Designing a minibinder against a bacterial DUF1931 family protein

A surface rich in arginine, lysine and amide side chains is comfortable in water, and a binder that covers it must compensate for the water it displaces. This is the problem posed by a patch of helices and loops on our target, a bacterial DUF1931 family protein. All structures and binding effects here are computed rather than measured, and may be mistaken.

Target sequence: MPVMGTVKFQRFFRAAAGLQVDRNDLKRYTDFIDDKIYDVILIGKASAKANLRDVIEPWDLPITKGLQESIHRFEKLDEEIELQPLLDQLTARPPLDVALSEETEQRLPLIAGGLSVALAHTFVTVEPDRKNPGTAEWNVAFDIFHLLL

Starting minibinder, 93 residues: SKKEELFLIFLIFLDRFFERFLRESKGGEEESIEAILRFLRRLERVEVEEEEEGYILIDLEFNIDGEERKFSFPPKDEEEFFDYMEDTIKEVN

Predicted structure:
Amino acid sequence: MPVMGTVKFQRFFRAAAGLQVDRNDLKRYTDFIDDKIYDVILIGKASAKANLRDVIEPWDLPITKGLQESIHRFEKLDEEIELQPLLDQLTARPPLDVALSEETEQRLPLIAGGLSVALAHTFVTVEPDRKNPGTAEWNVAFDIFHLLL
Amino acid sequence: SKKEELFLIFLIFLDRFFERFLRESKGGEEESIEAILRFLRRLERVEVEEEEEGYILIDLEFNIDGEERKFSFPPKDEEEFFDYMEDTIKEVN
């Protein structure tokens, strides 16, 4: 089921922020994406329900200004890296039993890409001199995202 | 075998990296030689595999003062190998 995207994962983080992520971090990364997409959809479901709709539309998703900017950066960076096919697979089957509009489904990989850019920049912001994040750095980054999403 | 061929390519790239590192050193040849020796003493394991689209995935494991550190990178050519290695040797030292 999961597409093996180790090279694309590593090359993306190098391009985004000069990082050297370990191949064993791929699972941490994909779990992070799964977790945050779940959270985004959960909020989107609540928004749709509050508006008496059963289908989640793109405007139901909690896209902050910062995340939108990260999505734009992702799209530019990914022209050569092509991480998006991995993200397409990770977001193809949301974990909740919800209805997503076609437009909402198409945005999920881009949201995941924006989260990836934001994660890469978070590593650099927290520890500017470390290019090879370890367990502690990943955990700090996850804690930060947990506070904001 | 394929893995033996990839390992030989890694050794050739590594040798050329060290030659370039010595040639371009800012701290003088003696300091650069010491950095290479420290890198080699700390290096415990090398794995090299061919990955998707022809990239070579290189895994290096080091023991740095009792702590294991892993560095993994997928260069597509010698120049990218050098770029990754410049960061790696700095982190190991």

The binder meets the target with three strands, nearby loops and its third helix. Each mutant is made from the best design so far, called the reference, and compared with it. Edits always name binder residues.

The first mutant, K76Q, changes a loop lysine that lies near the like charge of target R11. In the prediction, it would seem that K76Q leaves affinity about where it was. The glutamine rests against R11 and hydrogen-bonds to it, so perhaps the original repulsion costs little. The starting design remains the reference.

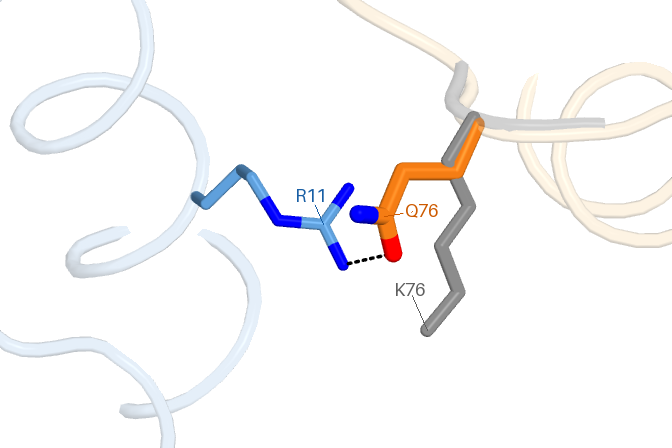
K76Q beside target R11, with the old side chain gray, the new one orange and target residues blue. These views use one predicted model apiece and draw its polar contacts as dashes; the text follows the consensus of the predictions, so the two can differ.

F71H replaces a phenylalanine on the third strand that lies against target N132. This variant is predicted to bind more tightly and becomes the reference. Histidine keeps the contact and adds a hydrogen bond to N132. A ring with polar atoms probably suits this amide neighbor better than a hydrocarbon ring does.

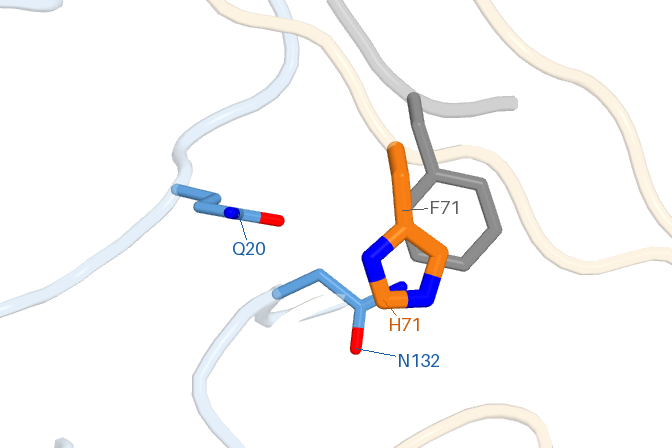
F71H with target Q20 and N132.

E80Q+D87Y alters the third helix, where binder E80 forms a salt bridge with target R11 and binder D87 bridges to target R14 and K131. The pair severely compromises predicted affinity and is dropped. No reliable bound arrangement emerges. Lost charge pairing and the bulk of tyrosine are plausible causes, but the edits cannot be judged separately.

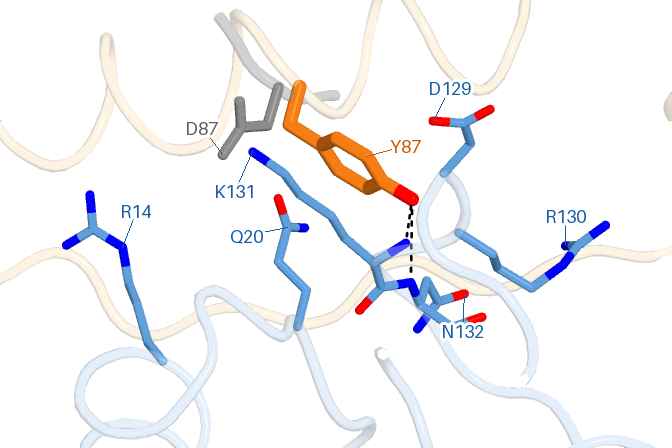
D87Y among target residues including R14, Q20 and K131.

E80Q+E91M changes the same partner of target R11 along with binder E91, a helix residue that touches target R130 and K131 and hydrogen-bonds to the latter's backbone. The computed effect on binding is negative, so the reference stands. Binder Q80 has no lasting contact, M91 merely rests against target K131 and N132, and binder P74 loses its backbone hydrogen bond to R11. Lost polar contacts at either site could be responsible.

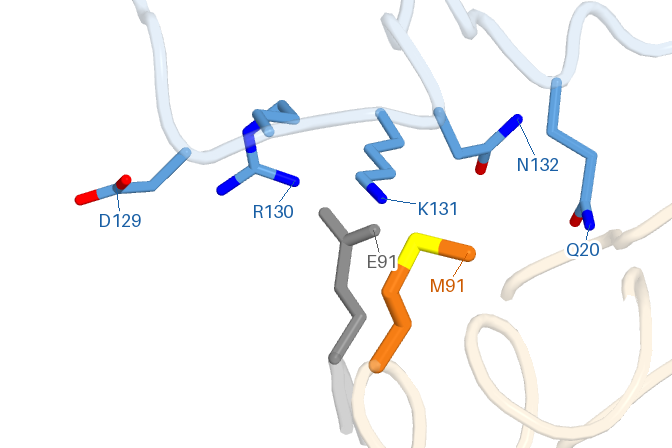
E91M with target Q20 and the loop from D129 to N132.

D83W replaces a helix aspartate that holds target R14 through a salt bridge and a backbone hydrogen bond. With D83W, the binder is expected to bind far less avidly, and the edit is discarded. The mutant cannot be placed on the target with confidence. A bulky neutral ring is presumably a poor substitute for a small acid beside arginine.

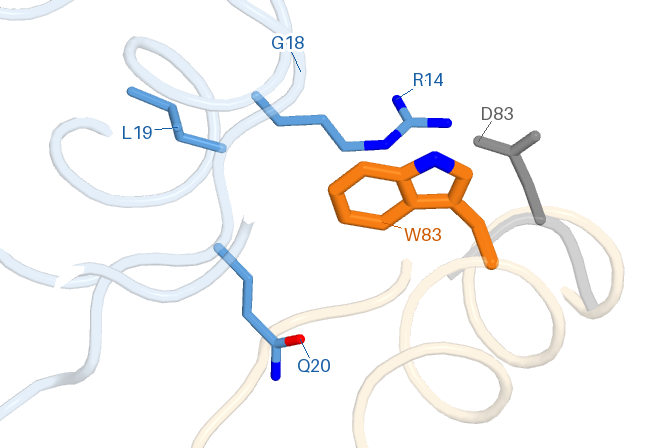
D83W with target R14, G18, L19 and Q20.

T88L changes a helix threonine that hydrogen-bonds to target Q20. Against the reference, T88L likely loses on predicted binding and is not kept. Leucine finds no steady partner, while binder Y84 loses touch with target Q20 and binder E91 with target K131. The small hydroxyl-bearing residue may help seat this whole stretch of helix.

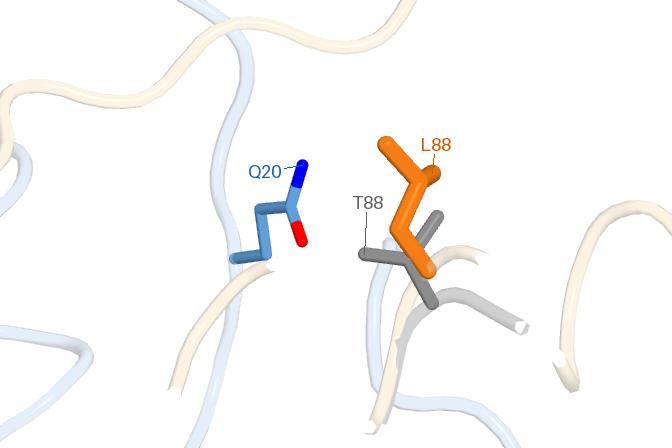
T88L beside target Q20.

K70Y replaces a third-strand lysine lying against target D22. The edit appears to leave modelled affinity higher, and it joins F71H in the reference. Tyrosine only grazes target D22 and N132, so its own contacts do not explain the gain. However, new hydrogen bonds involving backbone link binder S72 to D22 and binder E91 to N132. Tyrosine favors strand structure and may help position these residues.

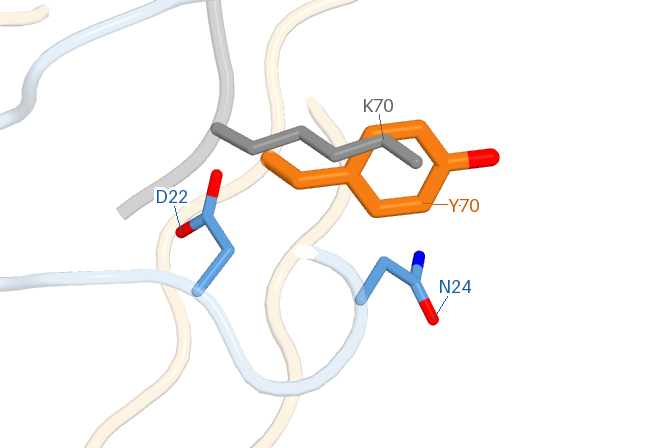
K70Y with target D22 and N24.

E52R reverses the charge of a first-strand residue that only brushes target M4. This variant is predicted to bind less tightly than the reference and is set aside. Arginine makes no persistent contact, leaving the cause unclear, although added positive charge may be unwelcome near so basic a site.

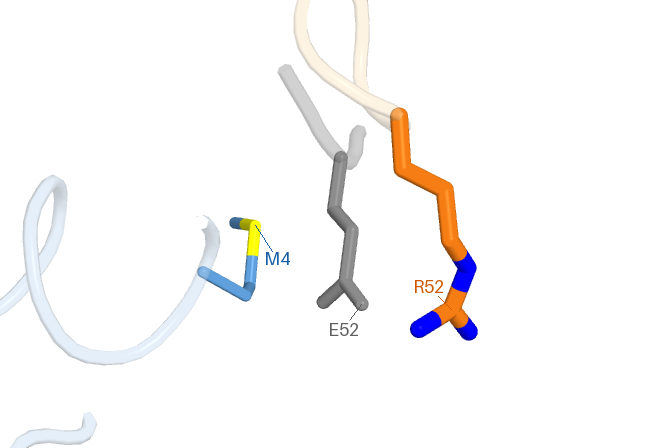
E52R near target M4.

S72N enlarges a third-strand serine that hydrogen-bonds to target Q10, touches target D22 and makes backbone hydrogen bonds with both. The edit compromises predicted affinity, so serine stays. Asparagine keeps the bonds to Q10 and reaches the backbone of target R23, but gives up the bond to D22. Binder D59 also loses its packing against R23, and binder D87 its salt bridge with target K131. The larger side chain may shift the fit.

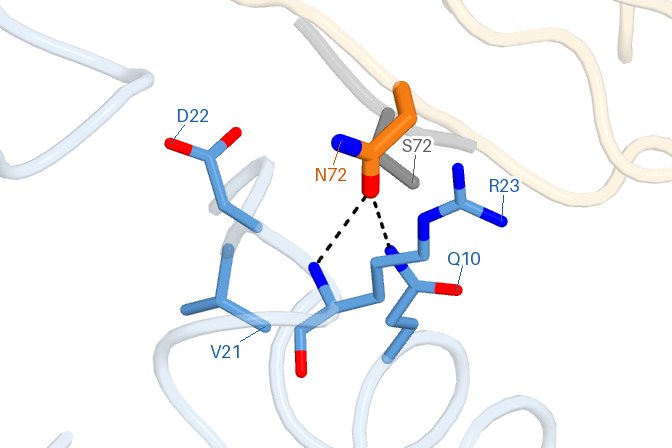
S72N with target Q10, V21, D22 and R23.

E91I changes the helix glutamate that now hydrogen-bonds to the backbone of target K131 and N132. The computed effect on binding is strongly negative, and the edit is rejected. Isoleucine touches N132 but cannot make those bonds, and binder S72 and F73 lose packing against target D22 and Q20, respectively. As the earlier methionine also suggests, this target loop seems to need a hydrogen-bonding partner.

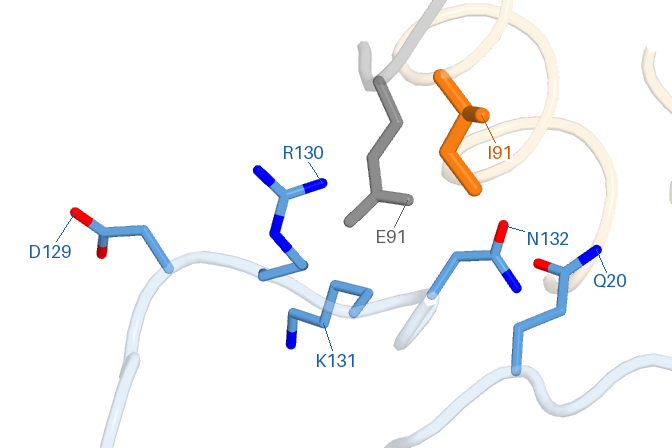
E91I with target Q20 and residues D129 to N132.

Y70A removes the strand tyrosine's ring, which lightly touches target D22 and N132. With Y70A, the binder may well bind far less avidly, according to the prediction, so tyrosine is retained. No dependable complex is obtained. The order of tyrosine, then lysine, then alanine suggests that a substantial side chain here supports the strand, a role that target contacts alone would not reveal.

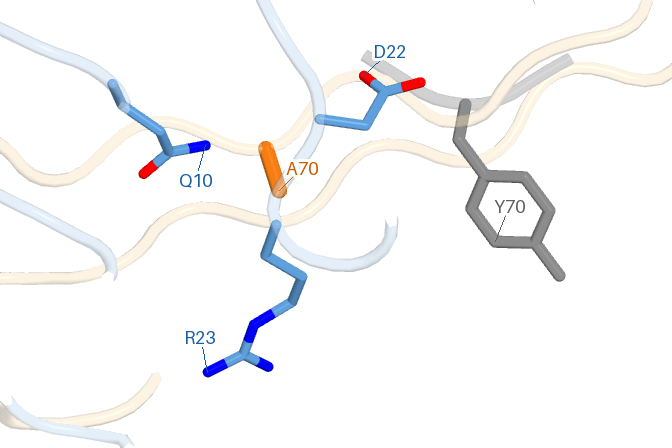
Y70A, laid onto the earlier design's pose, with target Q10, D22 and R23.

H71Q+E80Q changes the strand histidine, which in this reference hydrogen-bonds to target Q20 and touches target N132, and the helix glutamate paired with target R11. Against the reference, this mutant likely loses on modelled binding and is not kept. Binder Q71 hydrogen-bonds to both Q20 and N132, but Q80 has no stable partner, and binder D59, P74 and E91 each lose an interaction. Every mutant containing E80Q fares worse, which points to the salt bridge, although that edit is never tested alone.

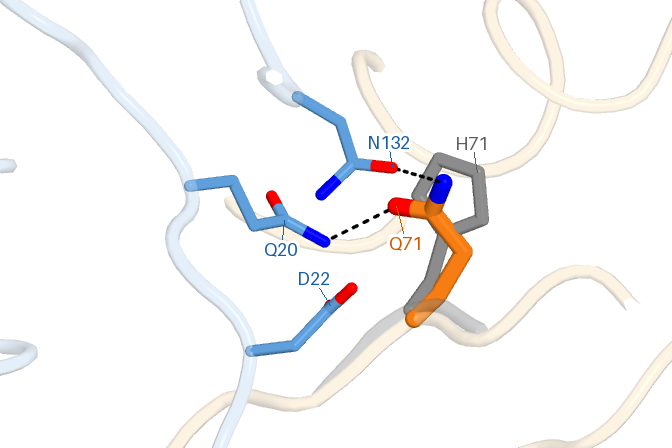
H71Q with target Q20, D22 and N132.

F82Q replaces a third-helix phenylalanine that has no sustained contact with the target. It would seem to leave predicted affinity about the same, and the reference is unchanged. Glutamine does not engage the target either, which probably explains the tolerance.

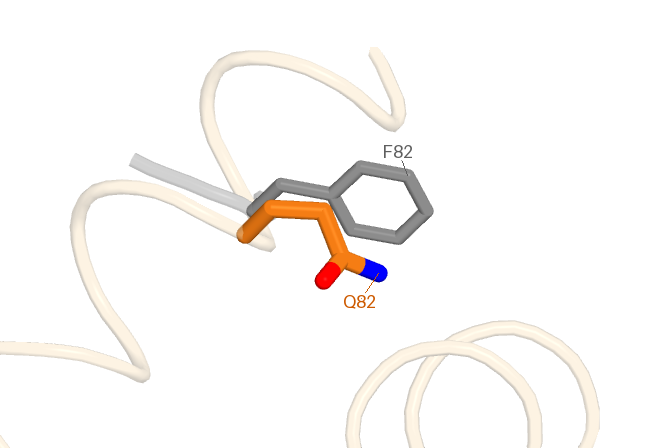
F82Q, with no target residue near enough to be drawn.

P74S+E91L changes a loop proline that nestles against target V7, Q10 and R11, with a backbone hydrogen bond to R11, and the glutamate bonded to target K131 and N132. This variant is predicted to bind far less tightly and is dropped. Its position on the target is uncertain. Leucine may repeat the problem seen with isoleucine, and serine may loosen the loop, but their shares are unknown.

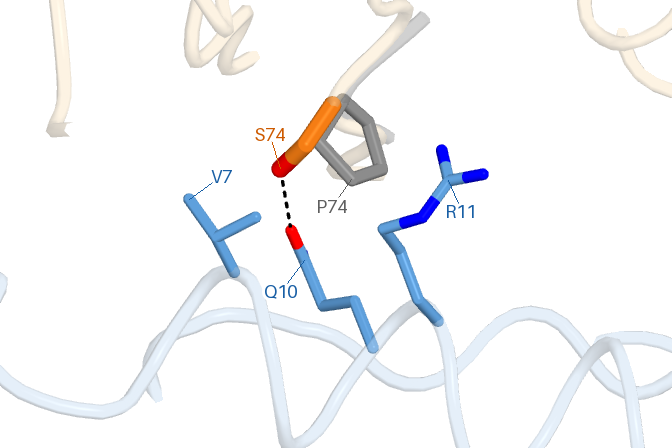
P74S with target V7, Q10 and R11.

E51Y+L57Q edits the first and second strands. Binder E51 touches target V7 and forms a salt bridge with target R23, while binder L57 lies against R23. The pair boosts predicted affinity and is carried forward. Tyrosine covers target T6 and V7 and hydrogen-bonds to R23, while glutamine stays against R23 and adds a hydrogen bond to target Q10. Together these gains apparently outweigh the lost salt bridge and the lost packing of binder S72 against target D22, though neither edit can be credited alone.

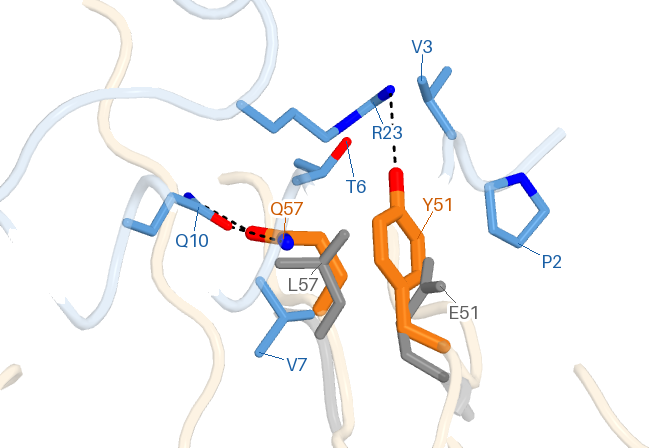
E51Y+L57Q with target residues including T6, V7, Q10 and R23.

The best design overall carries E51Y+L57Q+K70Y+F71H. It is predicted to bind far better than the start, with a confidently modelled interface.

Final sequence: SKKEELFLIFLIFLDRFFERFLRESKGGEEESIEAILRFLRRLERVEVEEYEEGYIQIDLEFNIDGEERYHSFPPKDEEEFFDYMEDTIKEVN

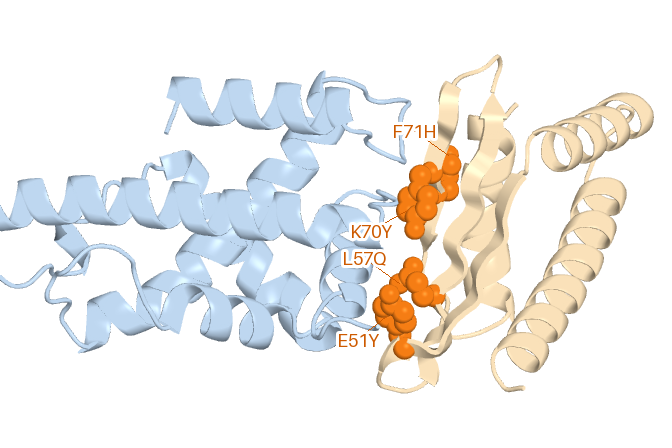
The final complex, with the target pale blue, the binder pale orange and side chains that differ from the start as orange spheres.

The predictions favor a binder whose third helix offers acids at 80, 83 and 87 toward target R11, R14 and K131, threonine at 88 for target Q20, and glutamate at 91 for the backbone of target K131 and N132. On the binder's strands, they favor side chains that combine packing with hydrogen bonding: tyrosine at 51 together with glutamine at 57, histidine at 71 and a small serine at 72. Tyrosine at 70 seems to help indirectly, and proline at 74 is prudent to keep. They disfavor trading the helix's polar contacts for hydrophobic bulk, enlarging 72 to asparagine, trimming 70 to alanine or placing arginine at 52.